The target is a PRD domain-containing protein from Bacillales.

Target sequence: MEGKVQELYRKSENYELCVEVMQFTENLLRQEHIQTTDAQKLSLLSHLSAMVYRSTHKERIEPIDKHLFQEVSKQSIEMAEKVCNRLTDLHEDEKYLLSIHFETAKMKD

Starting nanobody (VHH), numbered sequentially along the chain: EVQLVESGGGLVQPGGSLRLSCAASGFTISDYLMSWVRQAPGKGLEWIGTINLAGLKLYNPSLKSLVTISRDNSKNTLYLQMNSLRAEDTATYYCAAQLGEPLLLGPVEDAYWGQGTTVTVSS

Computed backbone of the complex, before any changes:
Amino acid sequence: MEGKVQELYRKSENYELCVEVMQFTENLLRQEHIQTTDAQKLSLLSHLSAMVYRSTHKERIEPIDKHLFQEVSKQSIEMAEKVCNRLTDLHEDEKYLLSIHFETAKMKD
Amino acid sequence: EVQLVESGGGLVQPGGSLRLSCAASGFTISDYLMSWVRQAPGKGLEWIGTINLAGLKLYNPSLKSLVTISRDNSKNTLYLQMNSLRAEDTATYYCAAQLGEPLLLGPVEDAYWGQGTTVTVSS
């Protein structure tokens, strides 16, 4: 777990920014009273690391079909937008991809 | 060693149904985003759908009515049910595991891929 976390921070190619974005995101989850499992946290960090990489290298994703995200709550999209706003040079559609993590964490058994 | 092995492919008549399996070893599939992807002869990769850690499913809208993704965590196996098959569904079908992002429309650095299983839809 810890070695994989360090690997993901390094793969972002901006280690300190990735740590900051992950901390910001965890604080946001806490404020919204959303719990995550260890597996979900690692999955989220992997995604955030890729976003930091794209932001740092100005490598925008291709536009996505927003229809895929019709059932994602406004709360999850707004949380994702706040996280994306901590970074520069991201495609506007990044928030939809990231929102799945927040929507998933809210799902109860 | 991480391994994904697809099975269940073969020859099927138009209008038929088929269920593909993807057996995973070396990791727990419910800790990953698991996807099905296909490649028709001479074509690029086409994303079919993804099931995430909590079981949320996303599908390619053009295929959504024809396919269902599921998994059995006790068998560490991913499934793809395909119905109403057409000749254009002839392809090699792959499963993939990704840690954090849905299937990206570009290079995927940390994805594990299976070898694929071939489905041929023909009279």

All structures and outcomes here are computed predictions, and none has been measured.

## Variant 1: L105N

Predicted binding strength for the L105N variant seems about level with the starting design. In the binder's CDR3, leucine has no steady contact with the target, whereas asparagine rests against target E62. The new contact brings no clear advantage, so the starting design remains the current lead.

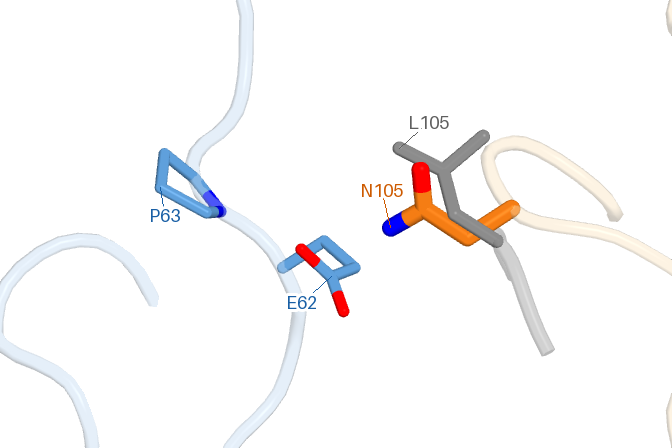
L105N beside target E62 and P63, with the old side chain in gray, the new one in orange and target residues in blue. Each close-up shows one of several predicted models, with close polar atoms joined by dashes; the discussion ignores those that don't recur across predictions.

## Variant 2: D31H and A54Y

With D31H and A54Y, the modelled grip on the target is far looser than before. In CDR1, histidine touches target A39 just as aspartate does. In CDR2, alanine only grazes target T104 and M107, while tyrosine presses against target Q40, T104 and A105. The ring may be too bulky for this site, although neither substitution is tested alone. Both are discarded.

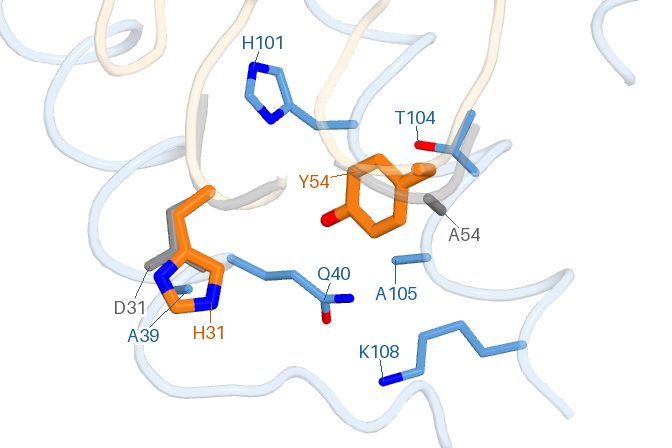
A54Y and D31H with target A39, Q40, T104 and A105.

## Variant 3: G100R

In the G100R variant, the predicted bond with the target is much weaker than in the current lead. The backbone of this CDR3 glycine hydrogen-bonds to target H47 and H101. Arginine loses those bonds and only brushes target S46 and A50, and binder E101 loses its salt bridge to target R54. Having no side chain probably lets glycine bring the loop close to the histidines, and it is retained.

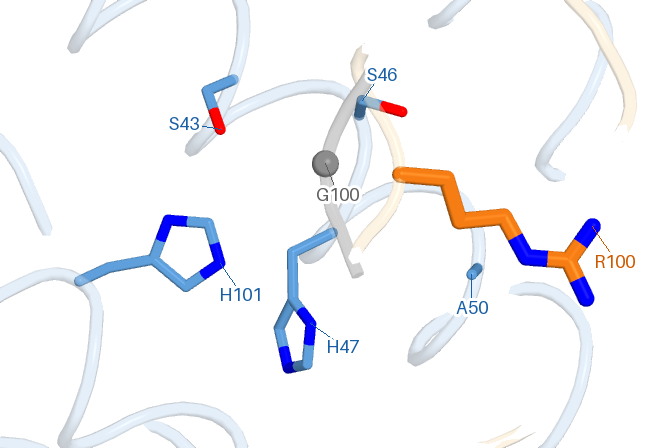
G100R among target S46, H47, A50 and H101.

## Variant 4: L53I and L58R

When L53I and L58R are tried together, binding drops sharply, according to the model. In the lead's CDR2, L53 packs against target A39, Q40 and S43, while L58 lightly touches target L68. The variant cannot be placed reliably on the target, so its contacts offer no explanation and the blame cannot be divided. Both leucines stay.

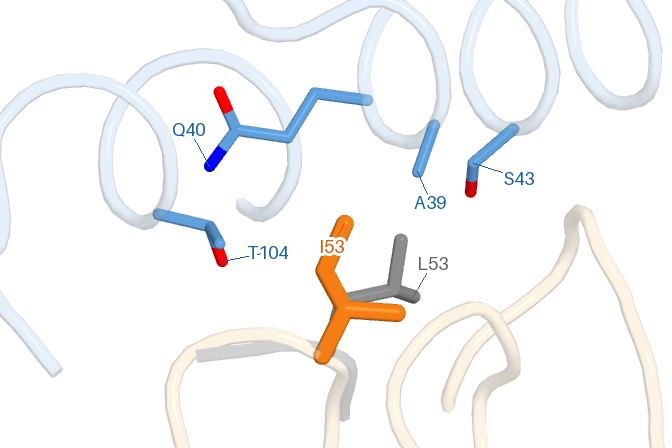
L53I near target A39, Q40, S43 and T104.

## Variant 5: D31S and P102E

For D31S with P102E, computed binding deteriorates greatly relative to the current lead. Serine keeps only a faint contact with target A39. In CDR3, glutamate reaches target A50, where proline has no steady partner. The binder shifts and gains some packing, but its G100 loses the hydrogen bonds to target H47 and H101. Proline may help hold the loop in shape, though the pair does not isolate its role. Neither substitution is kept.

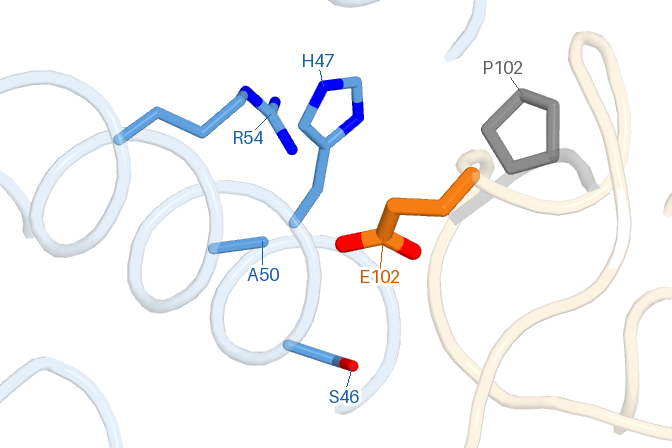
P102E near target H47, A50 and R54, with the old binder laid onto the new pose.

## Variant 6: Q98A

Q98A is predicted to render the binder more potent at binding the target. Neither glutamine nor alanine at this CDR3 position makes steady contact with the target, but farther along the loop, L105 now packs against target I61 and I64. The effect is probably indirect, with the smaller residue allowing the loop to settle differently. This variant becomes the current lead.

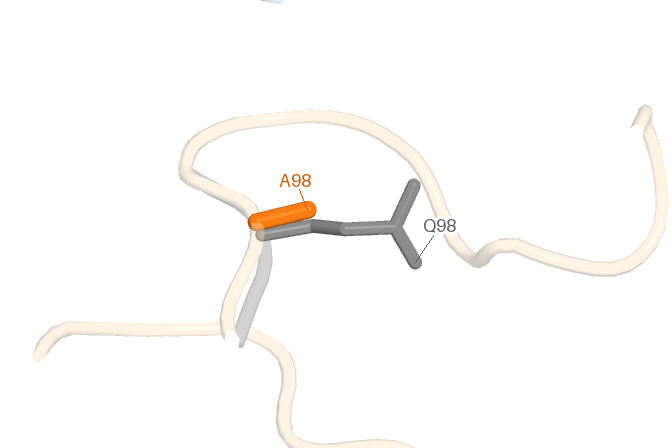
Q98A, with no target residue close enough to be drawn.

## Variant 7: E101R

Predicted binding strength for the E101R variant is far lower than for the current lead. This CDR3 glutamate lies against target H47 and forms a salt bridge with target R54. Arginine gives up both interactions and puts a positive charge near that same target arginine. Exchanging attraction for repulsion is a likely cause of the loss, and glutamate stays.

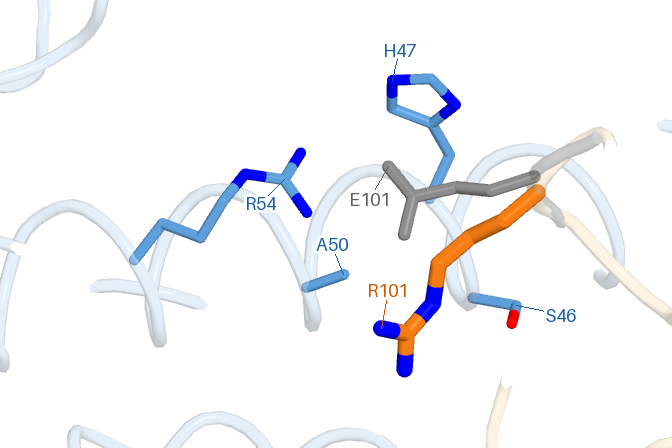
E101R with target H47, A50 and R54.

## Variant 8: L56V and L99W

The computed grip of the variant carrying L56V and L99W is much looser than before. In CDR2, position 56 trades target I100 for target T104 and M107. In CDR3, tryptophan keeps leucine's contacts with target L42, S43 and S46 and adds target K4 and L8. However, the binder moves, and its G100 loses the hydrogen bond to target H47. A larger side chain can thus add contacts in a design that fares worse overall. Either substitution could be responsible, and both are dropped.

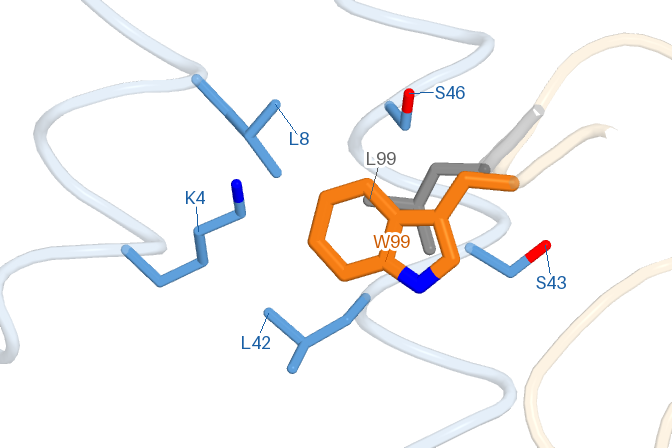
L99W among target K4, L8, L42, S43 and S46.

## Variant 9: D31N

In the D31N variant, the modelled bond with the target is about as strong as in the current lead. Asparagine touches target A39 as aspartate does, while binder L105 loses contact with target I64. Because the two side chains are similar in shape, the result suggests that negative charge matters little at binder position 31. The lead is unchanged.

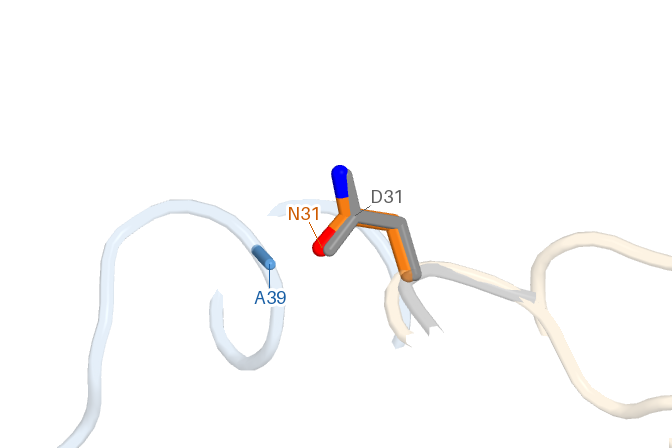
D31N beside target A39.

## Variant 10: E101S and E109D

With E101S and E109D, both in CDR3, binding drops in the model. Serine, short and uncharged, loses the salt bridge to target R54 and scarcely reaches target H47. Binder position 109 goes from no steady contact to a light touch on target K11. Binder D110 gains a salt bridge to target K4, which apparently does not make up for the losses. Neither substitution is carried forward.

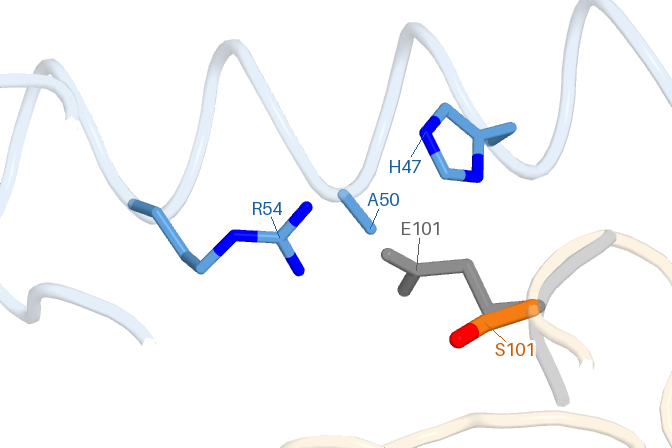
E101S with target H47, A50 and R54.

## Variant 11: G100I

For G100I, predicted binding deteriorates severely relative to the current lead. Isoleucine packs against target S46, but glycine's backbone hydrogen bonds to target S46, H47 and H101 disappear. Binder L105 also comes away from target I61 and I64. Since a hydrophobic side chain and a charged one both fare badly, the constraint is probably space or backbone geometry. Glycine stays.

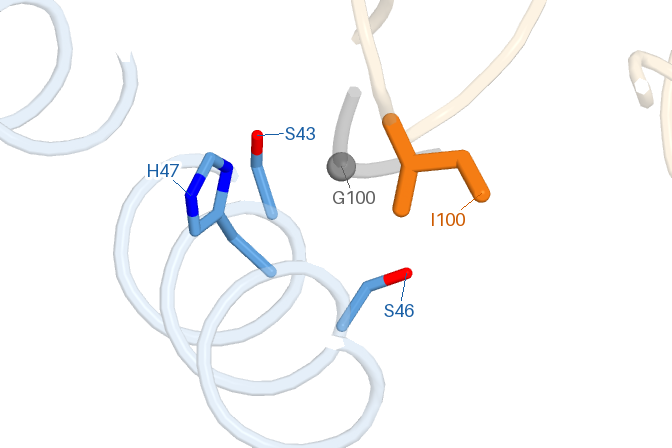
G100I near target S43, S46 and H47.

## Variant 12: E101F and P102S

Together, E101F and P102S are expected to render the binder far less potent. Phenylalanine cannot form the salt bridge to target R54 and only skims target H47, while serine loses proline's slight contact with target L97. The neighbouring binder G100 also loses its bonds to target H47 and H101, which suggests that this stretch of CDR3 works as a unit. The individual effects are unresolved, and the pair is rejected.

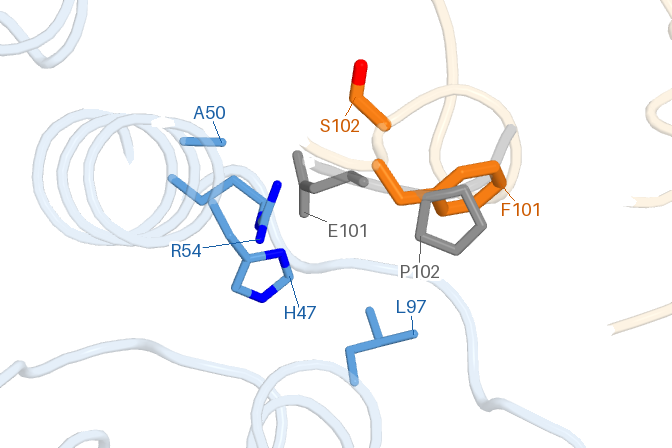
E101F and P102S with target H47, A50, R54 and L97.

## Variant 13: N52D and L105I

Computed binding strength for the variant with N52D and L105I is higher than for the current lead. In CDR2, aspartate preserves asparagine's hydrogen bond to target T104 and also packs against it. Isoleucine keeps leucine's contacts with target I64 and L97 but releases target I61. In addition, binder framework residue W47 meets target L68, and binder L104 meets target L97. Better hydrophobic packing may contribute, but neither substitution can be credited alone. Both join Q98A in the current lead.

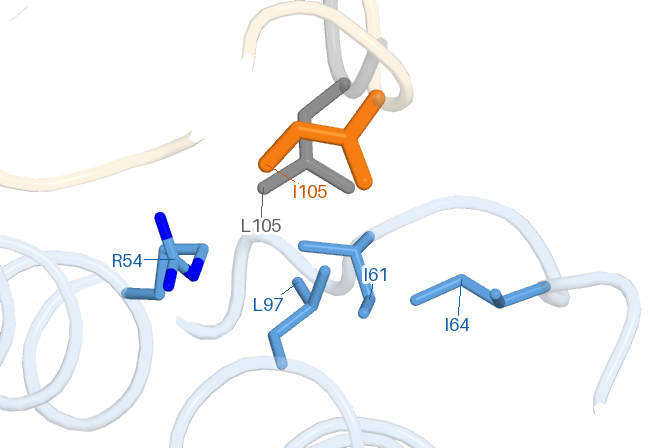
L105I among target R54, I61, I64 and L97.

## Variant 14: G100R

When G100R is made in the updated lead, the predicted grip is far looser than before. Arginine again forfeits the backbone hydrogen bonds to target H47 and H101, leaving a glancing contact with target A50. As in both earlier replacements of this glycine, binder L53 loses target S43. The substitutions adopted elsewhere do not appear to relax the need for glycine, which is kept.

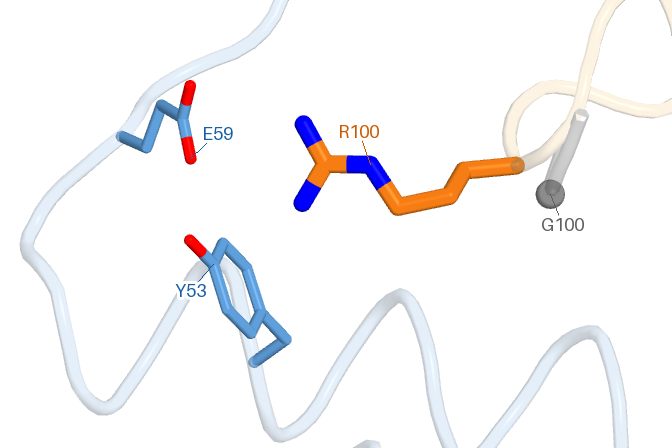
G100R with target Y53 and E59, with the old binder laid onto the new pose.

## Variant 15: L53E and D110Y

In the variant with L53E and D110Y, the computed bond with the target is much weaker than in the current lead. L53E puts a charge where leucine packs against target A39, Q40 and S43. D110Y removes the CDR3 carboxylate that pairs with target K11. Either change could be costly, but the model gives no dependable arrangement of the complex from which to judge. Both are set aside.

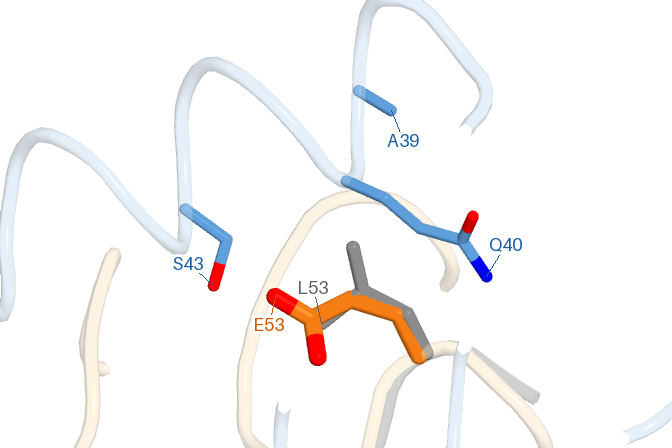
L53E near target A39, Q40 and S43, with the variant laid onto the earlier design's pose.

## Variant 16: E101Y

With E101Y, modelled binding to the target drops steeply. The variant's placement is too uncertain to assign contacts to tyrosine. Glutamate packs against target H47 and pairs with target R54, so the loss of its negative charge is a plausible cause, consistent with the arginine, serine and phenylalanine variants. The lead keeps E101.

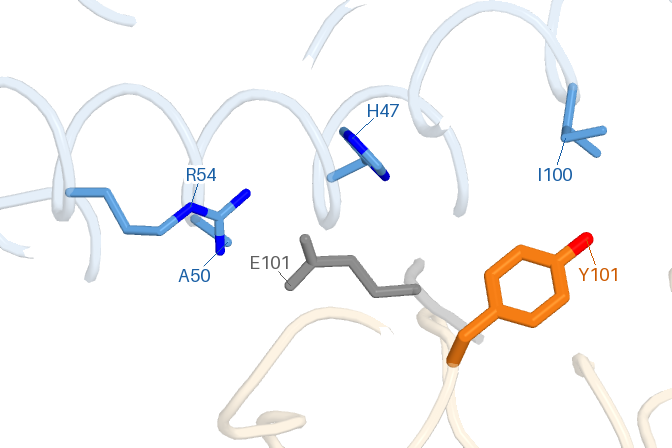
E101Y with target H47, A50, R54 and I100.

## Variant 17: D52S

For D52S, predicted binding improves relative to the current lead. Serine, like aspartate, both hydrogen-bonds to target T104 and packs against it, and binder L99 gains packing against target S43. A small neutral hydroxyl may supply the bond at a lower cost of shedding water, although the similar contacts leave the reason uncertain. D52S is carried forward.

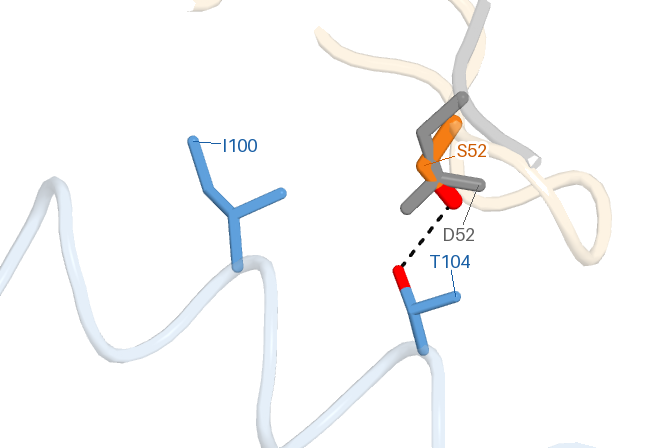
D52S beside target I100 and T104.

## The final design and what the target favors

The best design carries N52S, Q98A and L105I relative to the start, and it is predicted to bind far better, with a confidently modelled interface.

Final sequence: EVQLVESGGGLVQPGGSLRLSCAASGFTISDYLMSWVRQAPGKGLEWIGTISLAGLKLYNPSLKSLVTISRDNSKNTLYLQMNSLRAEDTATYYCAAALGEPLLIGPVEDAYWGQGTTVTVSS

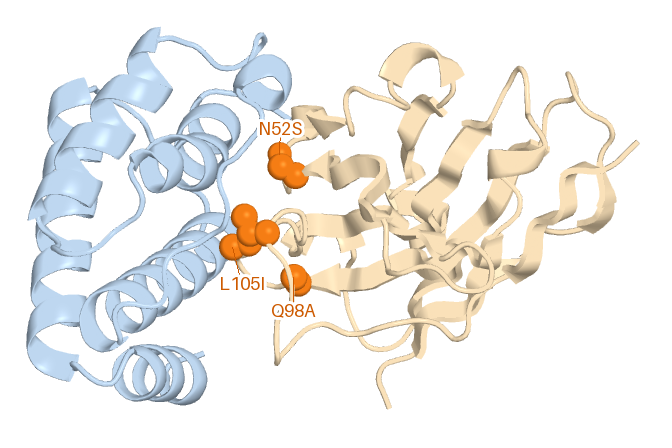
The final complex, with the target in pale blue, the binder in pale orange and side chains that differ from the start as orange spheres.

The predictions favor an interface centred on the binder's CDR3. Glycine at position 100 offers its backbone to target H47 and H101, and glutamate at 101 pairs with target R54. Around them, binder L99 packs against target L42, S43 and S46, binder P102 rests on target I100, and binder D110 pairs with target K11. The case for these three is less direct, because each is changed only alongside another residue. Binder L104 and I105 cover the hydrophobic patch around target I64 and L97, and alanine is preferred to glutamine at binder position 98 despite making no steady contact.

In CDR2, the predictions favor a small hydrogen-bonding residue at position 52, facing target T104. The best design also keeps a small alanine at 54 and leucines for packing at 53, 56 and 58, again on the evidence of paired substitutions. In CDR1, position 31 accepts either aspartate or asparagine.

The clearest changes to avoid are adding a large side chain at binder position 100 and removing or reversing the charge at 101. Bulky aromatics at binder positions 54 and 99 also call for caution. Throughout, the predictions favor preserving the central hydrogen bonds and salt bridge over adding contacts at their expense.